# Designing a minibinder against a Streptomyces peptidase inhibitor

The target is a peptidase inhibitor family I36 protein from an unclassified Streptomyces, or possibly one domain of it.

Target sequence: MGRSSLYRDDDFRGGQVSLTNSVTGITHLSNYGFNDEADSFYNNHNKDAAWYTDANYNGRRVCMHSLSSNRSFSFQDSDEASSTRKLSSATSC

Starting binder sequence: NKKRRNRTLPIAIPNPNTGGALAQFTVRITARTAAEAERELQAAVDRHLPGARVRAEPLGPDRVLIIIFAPGSDDELIVISRDFGDD

Backbone model:
């Protein structure tokens, strides 16, 4: 339905990478030149998603709650995302 | 500090079933408009994933949203955006 998007800069600016109806996960954000670049998200999808500090959904998980956004990642989270995926009900936030 | 003049765009067209890539390549985009970027990207995509369609939409004066669809389908396999290069 909607997209779950990570953005390079604050306030949904700069480059972006999105999860879509067909693309439920990205194991390596580096495949888009987007590794360790995310600084905001907008989850315009009615299911939870998450990003992770390491590739292949490893490392620390940060939730992107359904229909939510974060305009500016914290200092700890800034420039850390390496993979991202939609969550199931079993792994939801 | 995250601003960079970068005319290259890495593209990894994912396999929605596995999360790996159906195609992976880099394209150099020289366009300053969404319409021109669409044509440049479509030419590159045609070589690497025949049948896939590219749509490029402006996101204000300096940015473009790029959507690549699966061959013969409206399934969105890539949704990314980037700034146009500075000159």
């Amino acid at each position: 339905m909607g997209r779950s998007s990570l953005y390079r800069d604050d306030d949904f600016r700069g480059g972006q990478v999105s999860l879509t109806n067909s693309v439920t996960g990205i194991t390596h954000l580096s495949n888009y030149g987007f590794n360790d670049e995310a600084d905001s998200f907008y989850n315009n999808h009615n299911k939870d998603a998450a990003w992770y500090t390491d590739a292949n959904y490893n490392g620390r998980r940060v939730c992107m709650h359904s229909l939510s956004s974060n305009r500016s990642f914290s200092f700890q989270d800034s420039d850390e995302a390496s993979s991202t995926r939609k969550l199931s009900s079993a792994t939801s936030c | 500090n995250k601003k960079r003049r970068n005319r290259t765009l890495p593209i990894a067209i994912p396999n929605p079933n596995t999360g790996g890539a159906l195609a992976q390549f880099t394209v150099r985009i020289t366009a300053r408009t969404a319409a021109e970027a669409e044509r440049e990207l479509q030419a590159a995509v045609d070589r690497h994933l025949p049948g896939a369609r590219v749509r490029a939409e402006p996101l204000g004066p300096d940015r473009v949203l790029i959507i690549i669809f699966a061959p013969g389908s409206d399934d969105e396999l890539i949704v990314i955006s980037r700034d146009f290069g500075d000159d």

Nothing here is measured in a lab: every structure and every effect on binding is a computed prediction.

## 1. K2P

The binder's K2 lies against target R8, hydrogen bonds to the backbone of R8 and E37, and forms a salt bridge with target D79. With K2P, predicted binding goes up, and the swap is kept.

The proline makes no lasting contact, but binder I11 gains a backbone hydrogen bond with target N31, while binder A12 and P16 settle against target Y32 and V23. Releasing the N-terminus may let the first strand and its loop seat better.

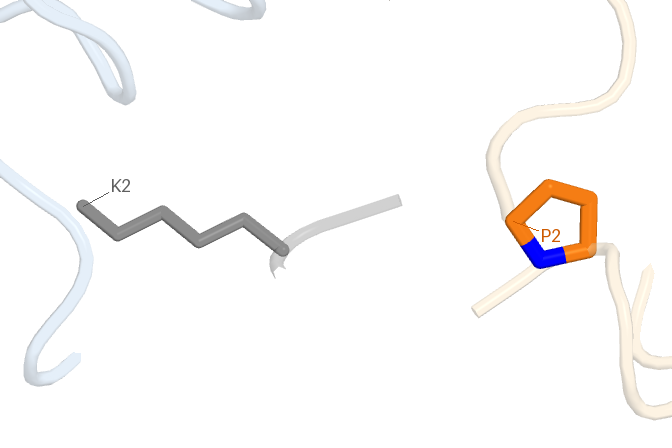
K2P, with the old binder overlaid on the new pose and no target residue near enough to draw; in close-ups, old side chains are gray, new ones orange and target residues blue. Only one of the repeated predictions is pictured each time, with dashes for its possible hydrogen bonds; the text goes by what most predictions agree on, which may be fewer bonds.

## 2. V79I

V79, on the binder's fifth strand, pairs its backbone with target S18 and nestles among R3, S18 and T20. When you put V79I in, predicted affinity falls, so valine stays.

Isoleucine keeps the local contacts, yet binder A12 loses its packing against target Y32, and binder P16 leaves target V23 and T24. The extra carbon perhaps nudges the whole binder out of position.

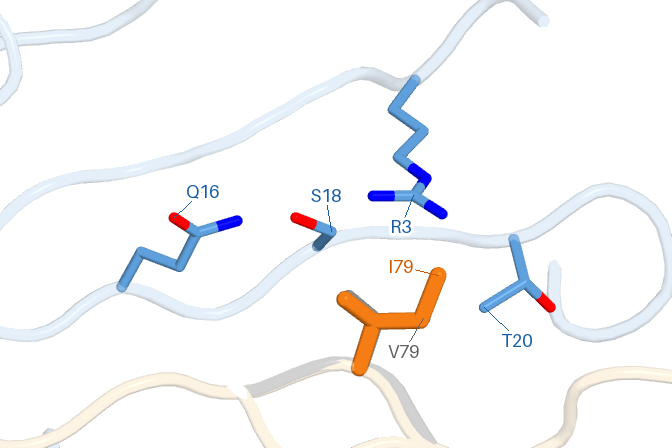
V79I with target R3, Q16, S18 and T20.

## 3. G20D

G20 sits in the loop after the binder's first strand and only grazes target T27. Judged against the best design so far, G20D improves predicted binding, and it is carried forward.

The aspartate brushes target T27 and N56, and binder Q24 now rests on target N31. With no strong new bond to point to, my guess is that replacing a flexible glycine steadies the loop.

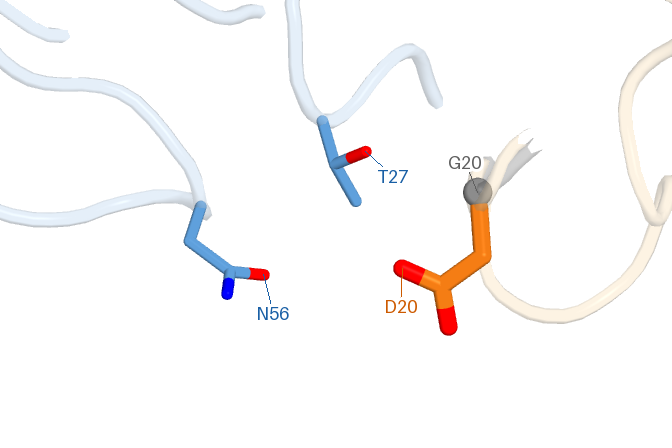
G20D with target T27 and N56.

## 4. A12I and N17H

A12, on the binder's first strand, lies against target N31 and Y32 and hydrogen bonds to Y32 through its backbone. Binder N17, in the following loop, lightly touches target T24. It would seem that A12I with N17H leaves predicted affinity much lower, and neither is kept.

I12 retains the hydrogen bond but no longer packs against Y32, and H17 finds no stable partner. The binder's I11–N31 bond goes, as does P16's hold on target V23 and T24. Crowding at 12 or a disturbed loop could each explain this, and the design cannot separate them.

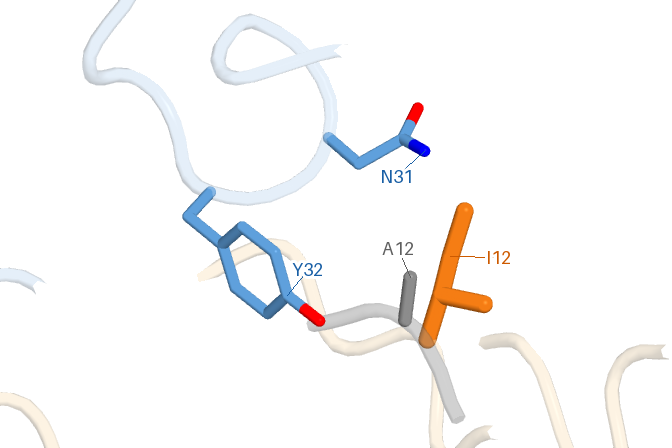
A12I with target N31 and Y32.

## 5. L77A

L77, on the binder's fifth strand, makes only glancing contact with target V23. With L77A, computed binding goes down, so leucine remains.

Alanine still grazes V23, and binder D20 and I78 even gain contacts with target T27 and Y32. The contacts don't explain the loss; leucine may help support the binder's own structure.

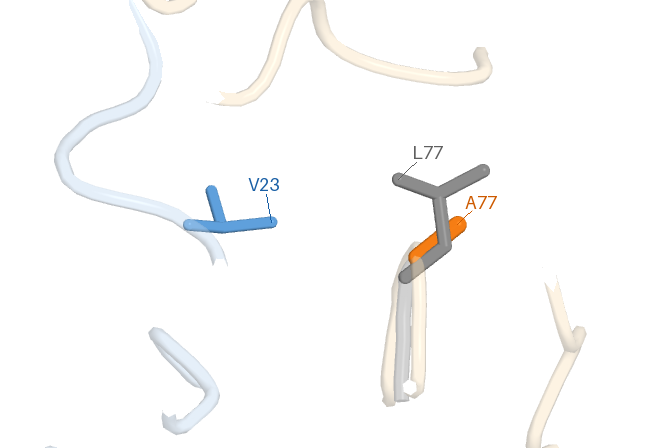
L77A with target V23.

## 6. S81Q

The binder's S81, further along that strand, rests against target Q16, pairing backbones with it and making another hydrogen bond to its main chain. Put S81Q in and predicted affinity falls, so the swap is dropped.

Glutamine keeps the strand pairing, but reaches over target G15 and bonds to the G14 backbone instead. A small hydroxyl probably suits this close approach between chains better than a long amide.

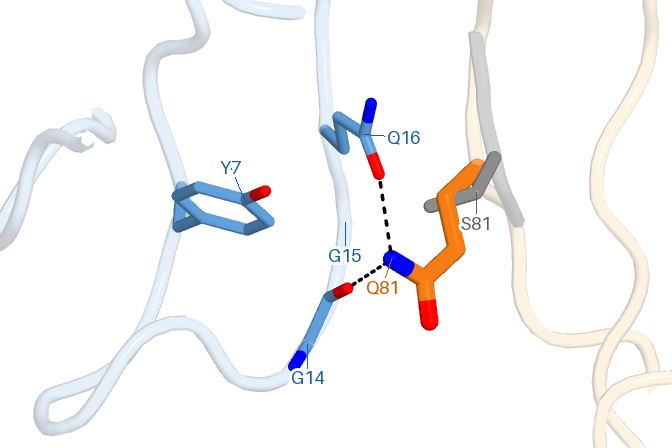
S81Q with target Y7, G14, G15 and Q16.

## 7. T18V

The binder's loop residue T18 makes a hydrogen bond from its backbone to target Y57. Against the best design so far, T18V greatly diminishes predicted binding and is set aside.

V18 has no persistent target contact, binder P16 loses V23 and T24, and the I11–N31 bond breaks. Valine is nearly threonine's shape, so I suspect the missing hydroxyl helps hold the loop in a conformation that presents its backbone to the target.

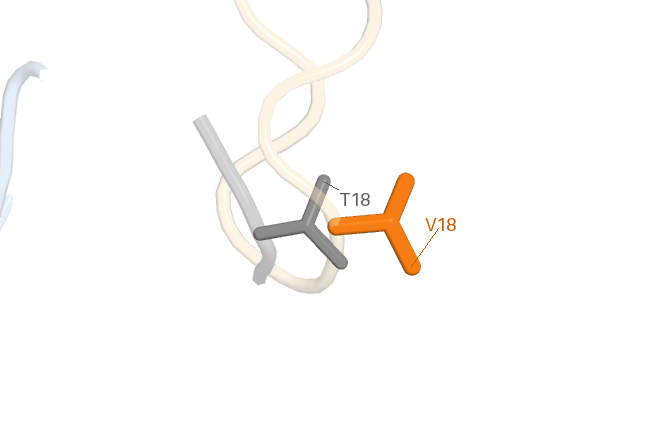
T18V, with the old binder overlaid on the new pose and no target residue within drawing range.

## 8. P14R and R82V

P14, on the binder's first strand, sits against target V23, while R82, on the fifth, hydrogen bonds to the backbone of target Y32. P14R with R82V appears to leave predicted affinity far lower, and both are discarded.

The model can no longer place the binder reliably, so there are no new contacts to read. A long, charged arginine seems a poor partner for V23, but losing R82 could matter too.

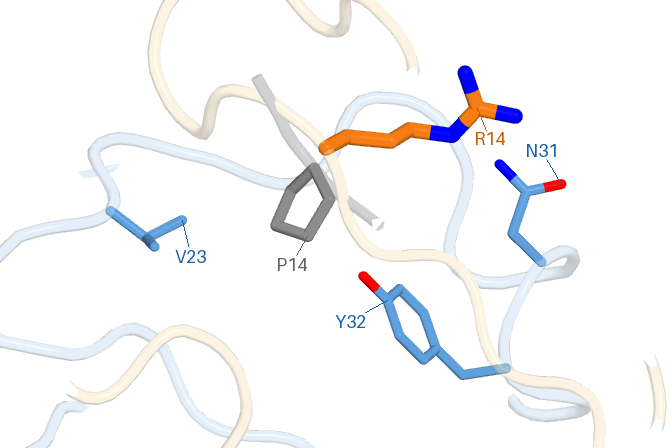
P14R, with the variant overlaid on the earlier design's pose, beside target V23, N31 and Y32.

## 9. A37L and D83E

A37, in the binder's helix, has no regular contact with the target, and D83, on its fifth strand, forms a salt bridge with target R8. With A37L and D83E together, predicted binding goes up, and both are carried forward.

L37 stays off the interface and E83 keeps the salt bridge. Binder R63 gains a hydrogen bond to the target's F12 backbone and S81 gains one to Q16, although backbone bonds from binder I11 to N31 and E76 to S22 disappear. Glutamate's reach may ease the local fit, or leucine may stabilize the binder; neither can claim the credit alone.

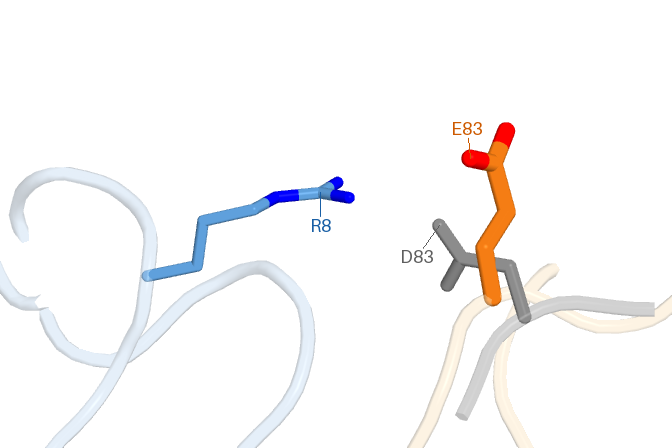
D83E with target R8.

## 10. R82H

In the current pose, the binder's R82 just skims target G15. When you introduce R82H, modelled affinity falls, so arginine is retained.

Histidine makes no sustained contact. Despite gains elsewhere, binder R63 loses its F12 bond and G14 packing, and S81 loses its new bond to Q16. The arginine may help indirectly, by organizing the binder around this target loop.

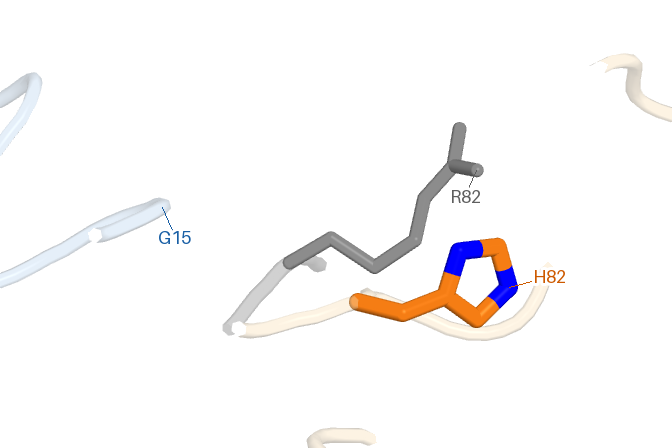
R82H with target G15.

## 11. P10E

P10, on the binder's first strand, lies against target Y32. Compared with the best design so far, P10E weakens predicted binding and is not adopted.

Glutamate shifts to target G33, touching it and bonding to its backbone, while binder A12 loses its hydrogen bond to Y32. Several polar contacts appear elsewhere, but they apparently cannot replace the fit of a nonpolar ring against the tyrosine.

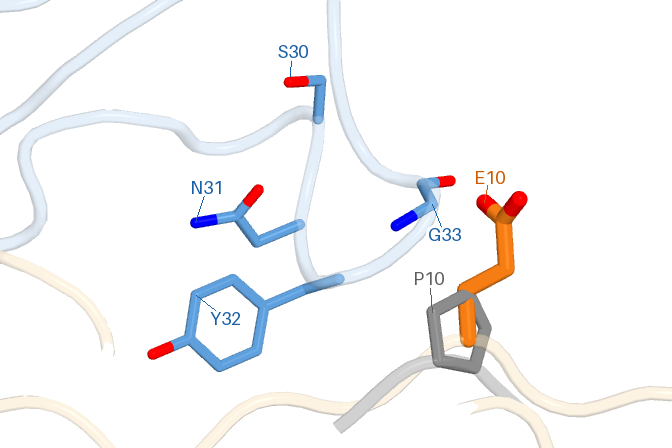
P10E with target S30, N31, Y32 and G33.

## 12. P14W and T18L

Binder P14 still rests on target V23, and the backbone of binder T18 still bonds to target Y57. It would seem that P14W with T18L leaves predicted affinity far lower, so neither goes forward.

No trustworthy binding arrangement emerges. Leucine, like valine, lacks the hydroxyl at 18, which may be enough to account for the loss. Tryptophan could also be too bulky at 14, but that position is never changed alone.

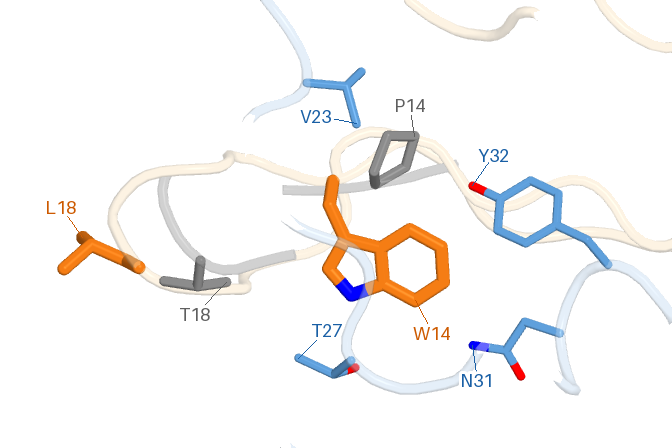
P14W and T18L with target V23, T27, N31 and Y32.

## 13. A12P

The binder's A12 touches target N31 and Y32, with its backbone hydrogen bonded to Y32. With A12P, predicted binding drops steeply, and alanine stays.

Proline still touches both residues, but the hydrogen bond is gone. Proline has no backbone NH to donate and can distort a strand, which likely explains why packing alone falls short.

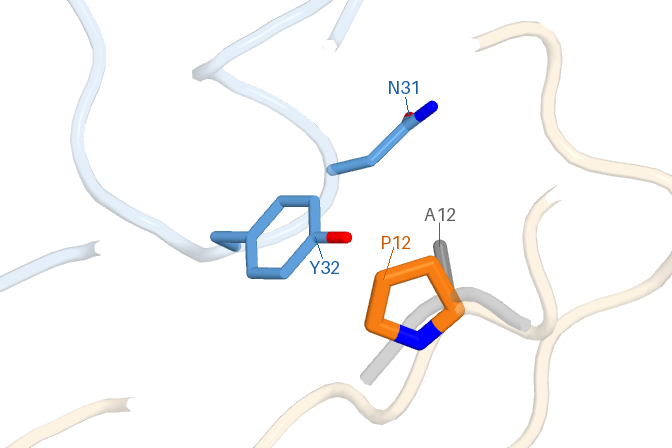
A12P with target N31 and Y32.

## 14. I11V

The neighboring binder residue, I11, only brushes target N31 and Y32. Put I11V in and predicted affinity holds about level, so the best design so far keeps isoleucine.

Valine makes the same light contacts. Both side chains are branched and suit a strand, and the extra carbon seems to add little.

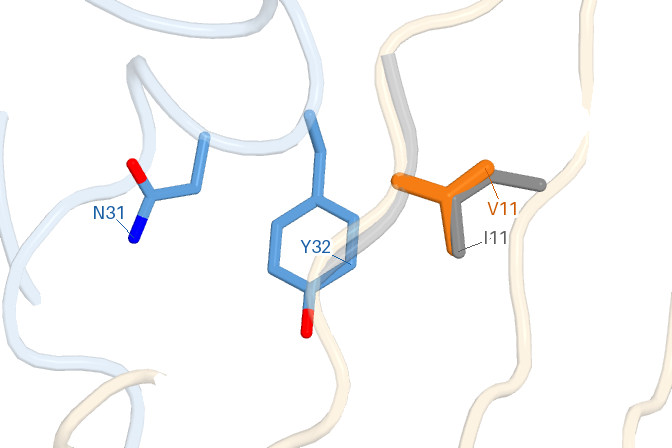
I11V with target N31 and Y32.

## 15. D75E and E83Q

The binder's loop residue D75 leans on target S22, and its E83 forms the salt bridge with target R8. Judged against the best design so far, D75E with E83Q makes no real change to predicted binding, and the pair is not taken up.

E75 grazes target N21 and S22, Q83 hydrogen bonds to R8, and binder E76 regains its backbone bond to S22. A neutral polar partner may be enough for R8, though the two swaps could be offsetting each other.

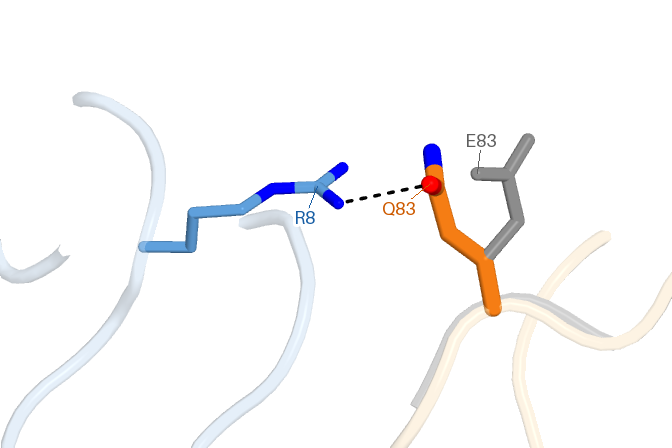
E83Q with target R8.

## 16. S81T

Binder S81 now pairs backbones with target Q16, lies against it, and hydrogen bonds to both its main chain and its side chain. S81T appears to leave computed affinity lower, so serine stays.

Threonine keeps the pairing and adds a bond to the target's G14 backbone, but loses the one to the Q16 side chain. Binder R63 also lets go of F12, though other bonds form further away. Taken with S81Q, this suggests that even a little more bulk upsets the fit here.

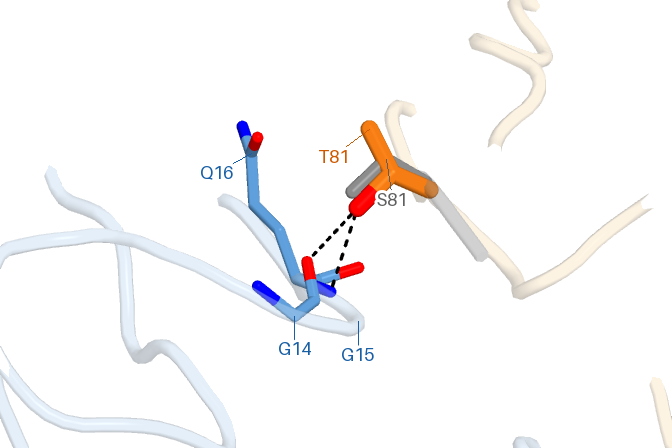
S81T with target G14, G15 and Q16.

## 17. G19L

G19, in the binder's loop, uses its backbone to hydrogen bond with both the main chain and side chain of target T27. With G19L, predicted binding goes down sharply, and glycine is retained.

Leucine lies against target V23 and G25, but the T27 bonds vanish, along with binder P16's contacts to V23 and T24. Glycine probably allows a close approach or a backbone turn that leucine cannot manage.

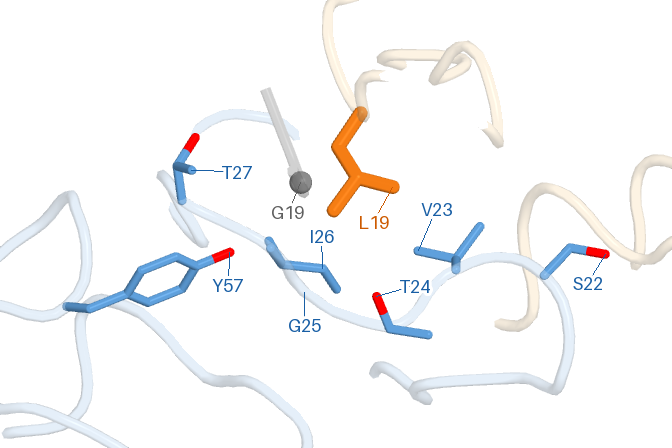
G19L with target S22, V23, T24, G25, I26, T27 and Y57.

## 18. Q24N

Q24, on the binder's second strand, rests against target N31. When you put Q24N in, predicted affinity is essentially unchanged, and glutamine stays.

The shorter asparagine only just reaches N31, which suggests this contact contributes little.

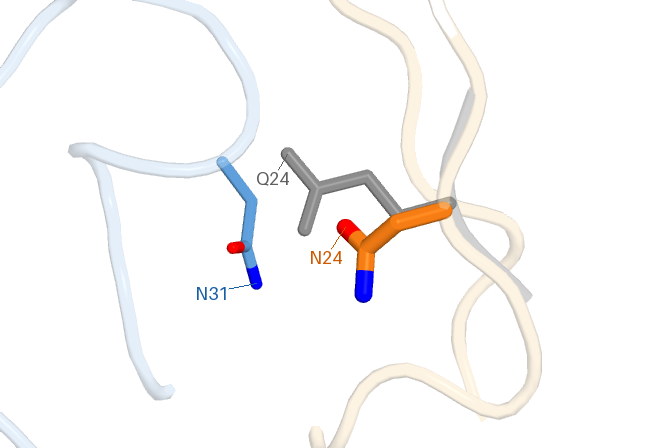
Q24N with target N31.

## What this target wants from a binder

The best design overall comes from design 9 and carries K2P, G20D, A37L and D83E. Its predicted binding is far better than the starting binder's, and its interface is modelled with confidence.

Final binder sequence: NPKRRNRTLPIAIPNPNTGDALAQFTVRITARTAAELERELQAAVDRHLPGARVRAEPLGPDRVLIIIFAPGSDDELIVISREFGDD

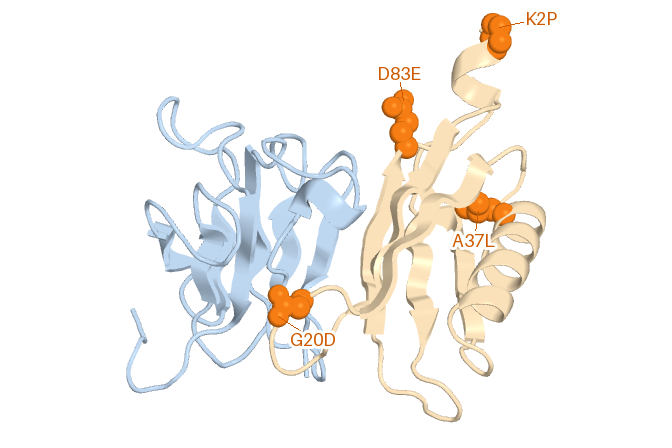
The final complex, with the target pale blue, the binder pale orange and side chains that differ from the start as orange spheres.

The predictions favor a binder that brings its backbone close to the target. On the fifth strand, binder V79 and S81 pair with target S18 and Q16, and modest side chains do best: valine over isoleucine, and serine over threonine or glutamine. Nearby, they favor keeping L77 and R82, and a partner for target R8 at 83, acidic or perhaps simply polar. Binder E76 forms a salt bridge with target R3, and R63 bonds to the F12 and G14 backbone, though neither is tested by a swap.

On the first strand, the predictions favor compact nonpolar residues: P10 and A12 against target Y32, with the backbone at 12 free to hydrogen bond, and tentatively P14 against V23. The following loop grips target T24, Y57 and T27 through its backbone, and does best with threonine at 18, glycine at 19 and aspartate at 20. Binder positions 11 and 24 tolerate slightly shorter side chains, and the N-terminal lysine contacts at position 2 are dispensable.

The swaps to avoid are those that put proline at 12, a charge at 10, or a hydrophobic side chain at 18 or 19. In these models, a new contact seldom pays for disturbing the close fit of the strands and loop.